User: A helix tyrosine, touched by several binder side chains at once, stands out on this target, ribosomal RNA small subunit methyltransferase H. The binder is a 67-residue minibinder.

Target: MIKTAETYHVPVLLKESVDGLNIRPGGIYVDVTFGGGGHSREILSRLTGGAHLYSFDQDADAEGNVIGDRWWVLGDNEKPKGEKEERPGTSSGPNTYHLSPEEGDEEEQHDISSGPNTYHLSPEEGDEEEQHDISLTPNTQHLSPQPFTFVRSNFRYLKNWMRYYGVDHIDGLLADLGVSSHHFDDETRGFSFRFDAPLDMRMNKRGGRTAADIVNEYDENRLADVFYLYGELKNSRRIAAALVKARAQGRIETTQDFVQAVEPLFRREREKKDMAKLFQALRIEVNNEMTALKEMLLAATELLKPGGRLSVITYHSLEDRIVKNVMKAGNPEGKVAQDFFGRIETPFRPVNNKVIVPEDDEQQRNPRSRSAKLRIAEKK

Starting binder: MKREVKFIKDLEEFEKELEKALEELEKSGEPMTVILFLHDKDTNDTTAVALVGSDKKGKDFVDVEER

Predicted structure:
């Protein structure tokens, strides 16, 4: 039943990023990138005094990591009886599935005692399970539901969801950005030019525009902007023109069709690197990754209390630039706001002036961590 | 407190649900919060988000965001 860490990335900079939250009794924390739950589990292990964690992920597979026996087993010696090994996959509900106690057998409030986590926080589920804990000792508090709410949603709606839950301010937010290795392993979805596949790139197959739709339907200028901004490609206008010319001869539908249309524009010694940048640019646009990131960071800036912590792991220069700009200037563009008198207004002070990178042993054990950069800032 | 989440594909239905939530907010003395997404499940597009409710102090709020 429980989906394993093999489906998701090993947590990067786990200790350092969670230390950066400066977790305090009663605090409200957010993990906008739940994934396999690694960072969220570490945050939960440190919560005391009525604290609570809200975790976001739009991926249905990540939601499975929440619902499985793994979360109940953390605090309970007895597995719920009568549950199916798997839930029906036709849960048509909201993106707000919560870690639910077992139906009819959840009584203890201390996983839920500081508020919403004992709940079916989604109205569409409607049912609350109670777990009866008749043998309490101080060391058995983990037998209750966790102080935890899962939000199945794009983190760009962070502000909307926090207001929905009645949370006006938070004490810390963690983001582990970048692309899940699970999505790269899906050969049928066109994320890699190494496989000839439909030009798709959607992280969530529930709908939306594919990469093929973008390549065939965006006008030349808009397409060039995508490659320039997200691919950092100086010849973006030539690439866009080549695609427009090629799509006039027939719709560009596969990764191979795309590669053939643009391949002549690249030098052989840089072709693989530049092609990877093209695919990255399309993936970012298909999934609104930079817009969502910017909106989330602006919402986080507004939501964080004075003294609250923003802890962000990035894996490529586009992510890092946006995060750095927000931490320095309060906006993704890096424009320093001045009041009428020319005074500089910045919402954060850096906690670490030097970016934190993984130690050598972590980099050897986890190749994804090799490009990781951790930035931590404190809200003024 | 009453909390509801709805995903609605059709604009007319979205507007009707928003009007219903506003009417309930005006008539109800009970705390409530409703979030509505104008969302096409087939395309995965969200073109509007509405949040309607009352906070713990009883102050009403309406927040509609178009995309």
């Amino acid at each position: 039943m429980i989906k394993t860490a093999e489906t998701y990335h090993v947590p990067v900079l786990l200790k350092e990023s969670v230390d950066g939250l400066n977790i305090r009794p009663g605090g409200i924390y957010v993990d906008v990138t739940f994934g396999g739950g690694g960072h969220s589990r570490e945050i939960l292990s440190r919560l005391t005094g009525g604290a609570h964690l809200y975790s976001f992920d739009q991926d249905a597979d990540a939601e499975g990591n929440v619902i499985g026996d793994r979360w109940w087993v953390l605090g309970d010696n007895e597995k719920p009886k009568g549950e199916k090994e798997e839930r029906p996959g036709t849960s048509s509900g909201p993106n707000t599935y919560h870690l639910s106690p077992e139906e009819g057998d959840e009584e203890e409030q201390h996983d839920i005692s500081s508020g919403p986590n004992t709940y079916h926080l989604s109205p569409e589920e409607g049912d609350e399970e109670e777990q009866h804990d008749i043998s309490l000792t101080p060391n058995t508090q983990h037998l209750s539901p966790q102080p935890f709410t899962f939000v199945r949603s794009n983190f760009r709606y962070l502000k909307n969801w926090m207001r929905y839950y009645g949370v006006d301010h938070i004490d810390g937010l963690l983001a582990d950005l970048g692309v899940s290795s699970h999505h790269f392993d899906d050969e049928t979805r066109g994320f890699s030019f190494r496989f000839d596949a439909p030009l798709d790139m959607r992280m969530n197959k529930r709908g939306g525009r594919t990469a093929a739709d973008i390549v065939n339907e965006y006008d030349e200028n808009r397409l060039a902007d995508v490659f320039y901004l997200y691919g950092e490609l100086k010849n973006s206008r030539r690439i866009a023109a080549a695609l427009v010319k090629a799509r006039a001869q027939g719709r560009i539908e596969t990764t191979q069709d795309f590669v053939q249309a643009v391949e002549p524009l690249f030098r052989r010694e840089r072709e693989k690197k530049d092609m990877a940048k093209l695919f990255q640019a399309l993936r970012i646009e298909v999934n609104n990754e930079m817009t969502a990131l910017k909106e989330m960071l602006l919402a986080a800036t507004e939501l964080l209390k004075p003294g609250g912590r923003l802890s962000v792991i990035t894996y490529h220069s586009l992510e890092d630039r946006i995060v750095k700009n927000v931490m320095k200037a309060g906006n993704p563009e890096g424009k320093v706001a001045q009041d009428f008198f020319g005074r500089i207004e910045t919402p954060f002070r850096p906690v670490n002036n030097k970016v934190i990178v993984p130690e050598d042993d972590e980099q050897q054990r986890n190749p994804r961590s090799r490009s990781a950069k951790l930035r931590i800032a404190e809200k003024k | 407190m009453k909390r509801e989440v709805k995903f609605i594909k059709d604009l007319e239905e979205f507007e009707k649900e928003l009007e219903k939530a506003l009417e309930e907010l005006e008539k109800s003395g009970e705390p409530m919060t409703v979030i509505l997404f104008l969302h096409d499940k087939d395309t995965n597009d969200t073109t509007a988000v509405a949040l309607v409710g009352s906070d713990k102090k009883g102050k009403d709020f309406v927040d509609v965001e178009e995309r």

How do they meet?

Advisor: That tyrosine is the target's Y164. The binder's strands cover it and nearby target residues Y157, N160, W161, R163 and Y165, while a binder loop reaches G207 and G208. All structures and binding changes here are computed, with no measurement to confirm them. Each variant is compared with the baseline, the best design so far.

User: What does F61→Q do on strand 4?

Advisor: Predicted binding is weaker. The phenylalanine rests against target R163, and with glutamine no reliable pose emerges. An aromatic face may suit arginine better than a flexible amide does.

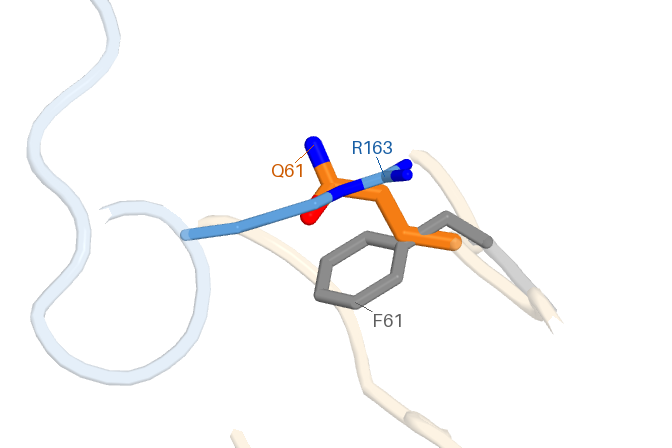
F61→Q beside target R163, overlaid on the starting pose, with the old side chain gray, the new orange and the target blue. The close-ups each come from a single predicted structure, whose polar contacts are dashed; the text counts only contacts that most of the models share.

User: And T46→V, in the loop before strand 3?

Advisor: The predicted gain is large, and this becomes the baseline. Both side chains touch target Y157, but valine replaces a hydroxyl with a methyl, probably a better match for the ring. The pose shifts, and binder F37 loses target Y157 while F61 loses target R163.

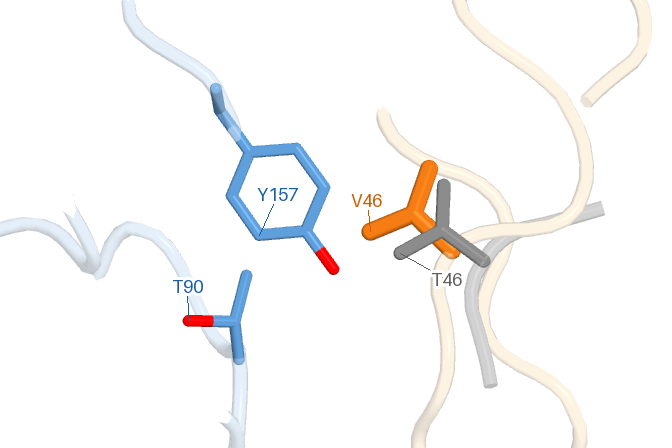
T46→V with target T90 and Y157.

User: What about E4→P/L51→R, on strands 1 and 3?

Advisor: The pair is expected to hurt badly. E4 only grazes target Y164, L51 lies against R163 and Y164, and the variant has no dependable pose. Proline could disrupt the strand, or arginine could repel R163; the effects cannot be separated.

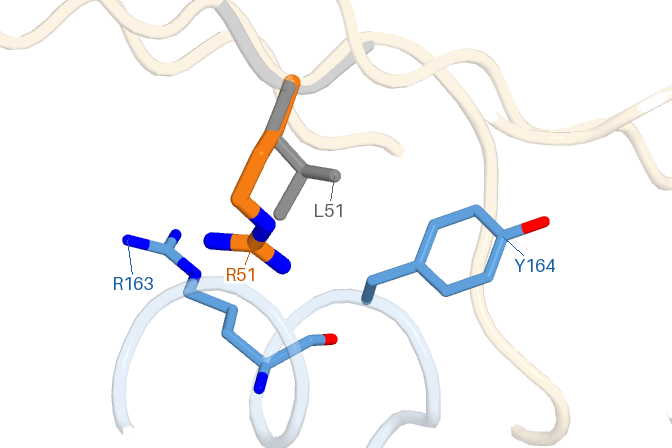
L51→R with target R163 and Y164, overlaid on the baseline pose.

User: How does R3→P/N44→Q fare, on strand 1 and the loop?

Advisor: It brings a large predicted loss, with no trustworthy pose. In the baseline, R3 hydrogen-bonds to target Y164's backbone and lies against Y164 and Y165, while N44 touches target G207. Proline cannot donate that bond, though the longer glutamine may also contribute.

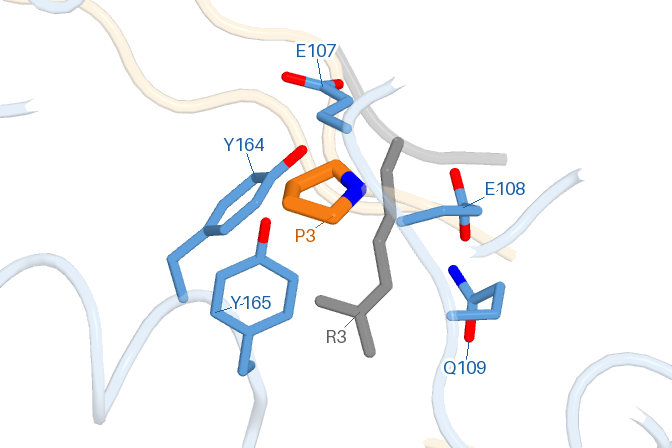
R3→P near target Y164 and Y165, overlaid on the baseline pose.

User: And F37→N/T43→H, on strand 2 and the loop?

Advisor: This is predicted to be very damaging. F37 meets target W161, T43 brushes target G208, and the variant cannot be placed reliably. Losing the ring against tryptophan is a plausible cause, but histidine is not tested alone.

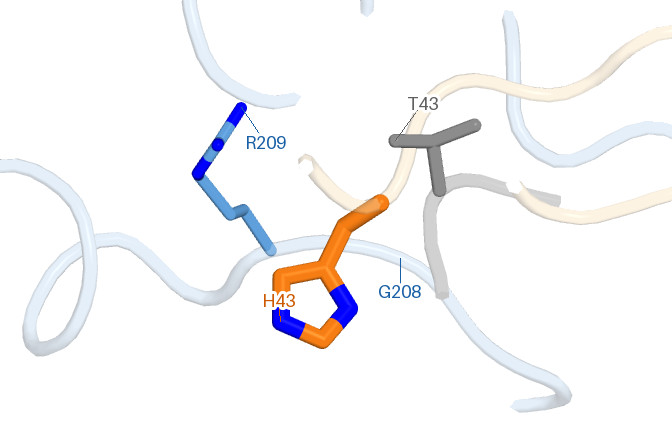
T43→H near target G208 and R209, overlaid on the baseline pose.

User: What happens with V5→I on strand 1?

Advisor: The predicted effect is negative. Isoleucine touches target W161 and Y164 as valine does, but the pose shifts. Binder F61 regains target R163, while D63 stops packing against it. The extra carbon may fit poorly beside the two rings.

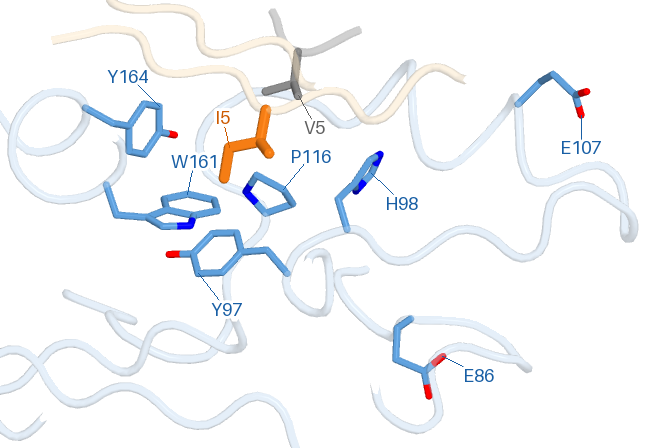
V5→I with target residues including W161 and Y164.

User: What about N44→V/D63→H, in the loop and strand 4?

Advisor: Predicted binding is much weaker, and the pose becomes uncertain. N44 touches target G207, and D63 forms a salt bridge with target R163. Histidine removes that negative charge and valine removes an amide, so either could be responsible.

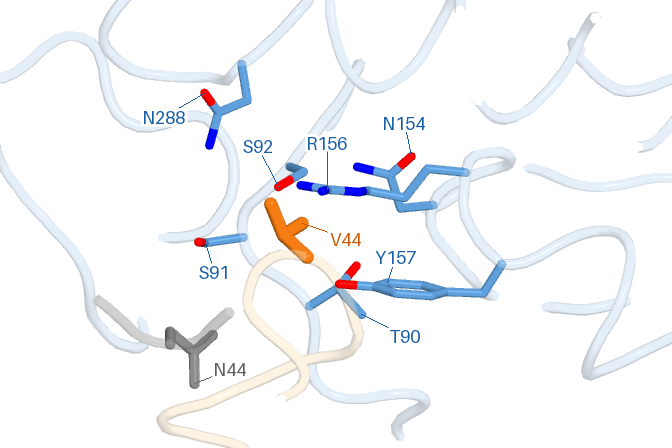
N44→V near target R156 and Y157, overlaid on the baseline pose.

User: And D42→L in the loop?

Advisor: It is predicted to be tolerated, with no clear change, so the baseline stays. Aspartate skims target G208, and leucine skims G207 and G208 in a shifted pose. There seems to be little surface here for a hydrophobic side chain to cover.

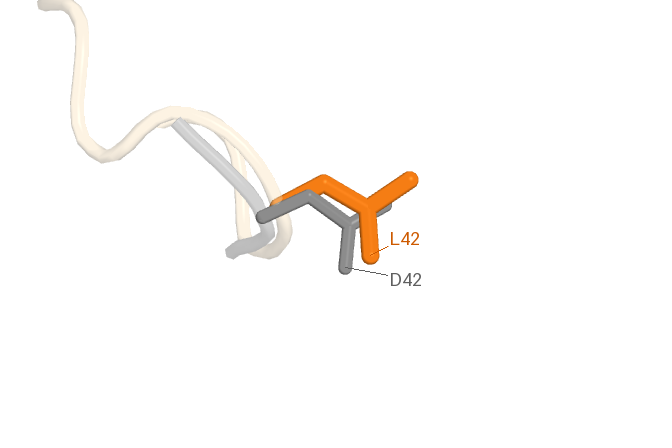
D42→L, with no target residue close enough to draw.

User: What does E4→G/R67→A do, on strand 1 and at the C-terminus?

Advisor: The combination is expected to hurt. R67 touches target Y157 and forms a salt bridge with E295, despite the nearby positive charge of R156. Alanine keeps no steady contact, and the binder sits differently. Position 4 still only grazes target Y164, but glycine might loosen the strand, so the cause stays open.

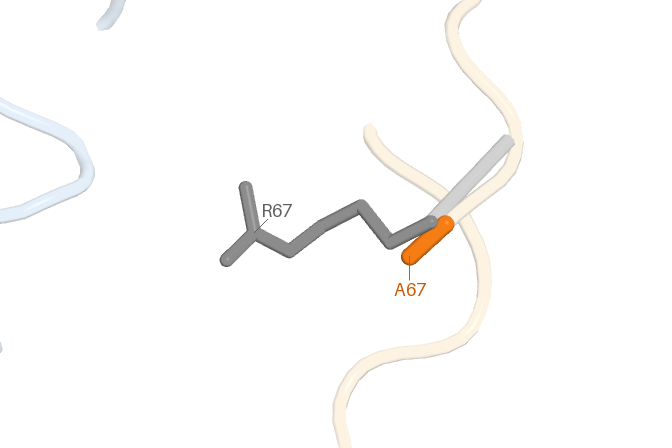
R67→A, with no target residue close enough to draw.

User: How about L51→V on strand 3?

Advisor: It is predicted to be advantageous and is carried forward. In a different pose, valine keeps leucine's contacts with target R163 and Y164 and adds N160. Its compact, strand-favoring side chain may let the sheet settle better against the helix.

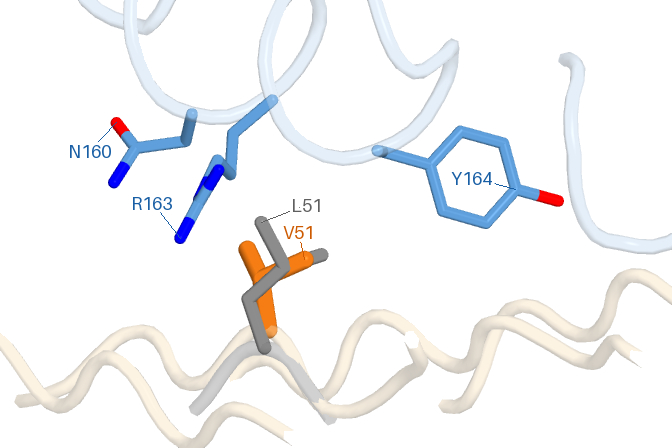
L51→V with target N160, R163 and Y164.

User: And F7→H/V49→I, on strands 1 and 3?

Advisor: The predicted effect is positive, and both substitutions join the baseline. F7 grazes target E108, whereas histidine has no steady partner. Isoleucine retains valine's contacts with target Y157 and N160 as the pose shifts. It may fill that space better, but neither substitution can be credited alone.

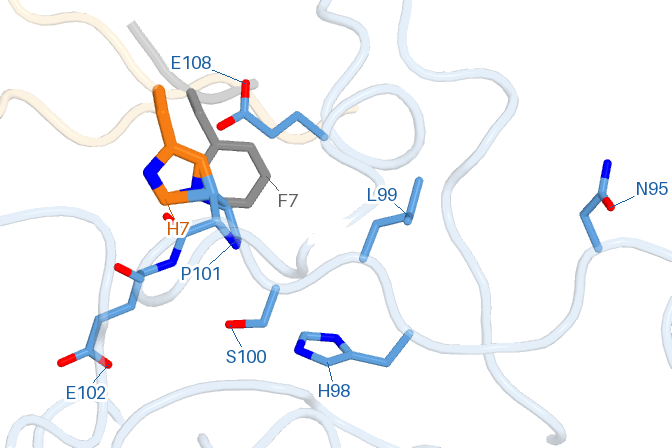
F7→H near target residues including H98 and E108.

User: What about I35→M on strand 2?

Advisor: Predicted binding is essentially unchanged, and isoleucine stays. Methionine covers the same target residues, N160, W161 and Y164, though binder V51 loses N160 in the shifted pose. Either hydrophobic shape appears to fit.

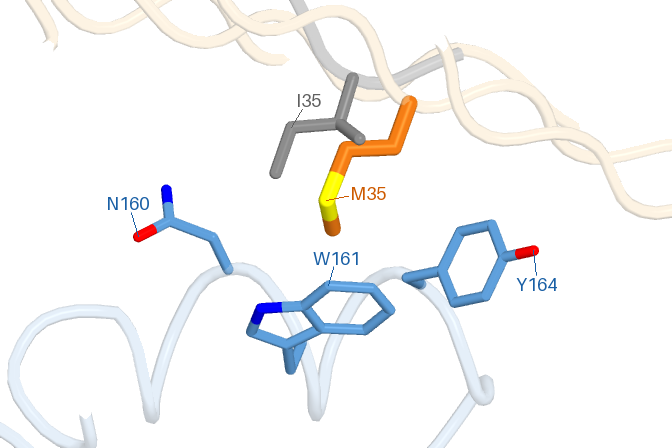
I35→M with target N160, W161 and Y164.

User: And D63→E/E65→D, both on strand 4?

Advisor: The predicted effect is neutral, so neither is kept. E63 preserves the salt bridge to target R163 and adds packing, while D65 hydrogen-bonds to target N160 as E65 does. The pose shifts, and binder T43 loses a backbone hydrogen bond to target G208. Keeping the acidic groups may matter more than their reach.

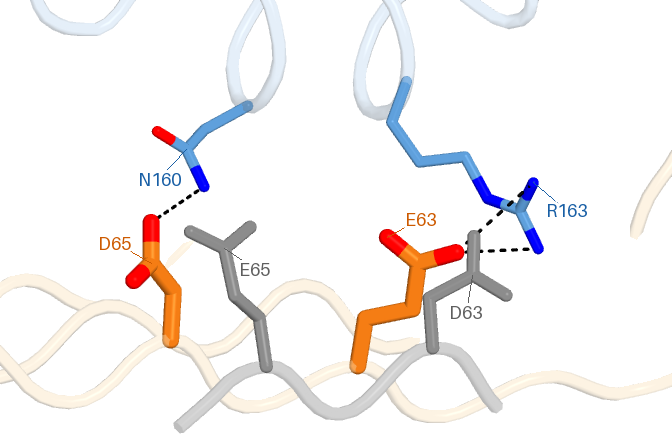
D63→E/E65→D with target N160 and R163.

User: What does R3→Y do on strand 1?

Advisor: The predicted loss is large, with no credible pose. Arginine bonds to target Y164's backbone and lies along Y164 and Y165. A rigid ring probably cannot do both. This fits the proline result, and here the substitution is isolated.

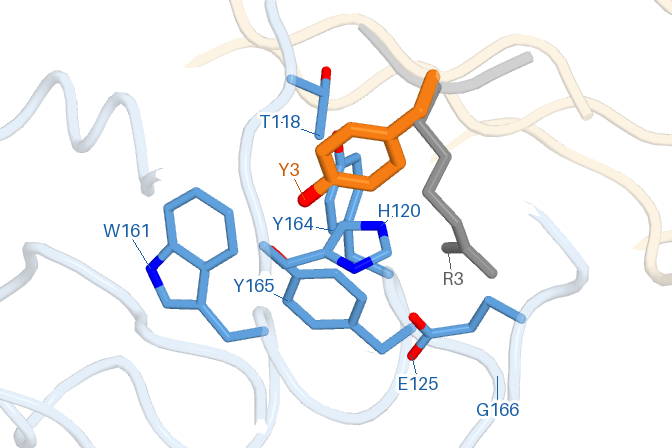
R3→Y near target W161, Y164 and Y165, overlaid on the baseline pose.

User: And K2→A, also on strand 1?

Advisor: It is expected to make little difference and is not adopted. Neither side chain holds a steady target contact. The pose shifts and binder E4 gains a backbone hydrogen bond to target Y164, without a clear predicted benefit.

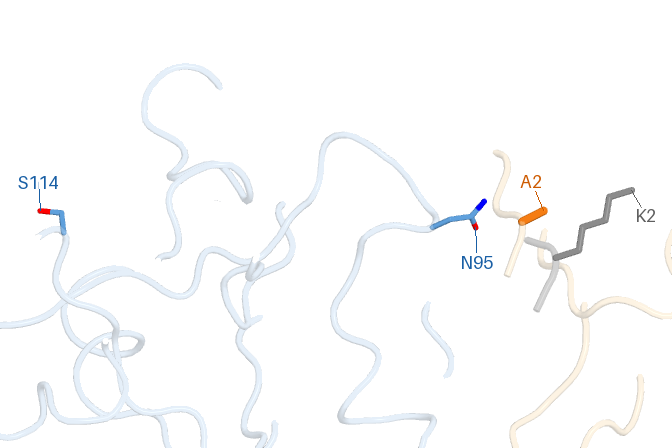
K2→A near target N95 and S114.

User: Which design comes out best overall?

Advisor: The one carrying F7→H/T46→V/V49→I/L51→V. Its modelled interface is confident, and predicted binding is much stronger than at the start.

Final binder: MKREVKHIKDLEEFEKELEKALEELEKSGEPMTVILFLHDKDTNDVTAIAVVGSDKKGKDFVDVEER

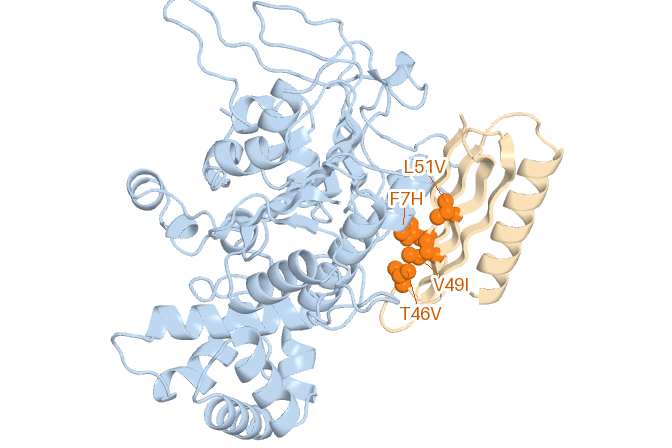
The final complex, with the target pale blue, the binder pale orange and substituted side chains as orange spheres.

User: So what does this target want from a binder?

Advisor: The predictions favor closely fitted hydrophobic side chains over the target's aromatic patch. On the binder, that means valine at 46 against Y157, valine at 5 and isoleucine or methionine at 35 against W161 and Y164, and valine at 51 beside N160, R163 and Y164. F37 and I49 complete that surface, though their evidence comes from paired substitutions.

Around it, the predictions favor binder R3 reaching target Y164's backbone, F61 and an acidic residue at 63 facing target R163, and an acidic residue at 65 bonding to target N160. R67 near target E295 is probably worth keeping.

They argue against tyrosine at 3, extra bulk at 5 and glutamine at 61. With less certainty, they also disfavor proline or glycine in strand 1, arginine at 51, asparagine at 37 and losing the charge at 63.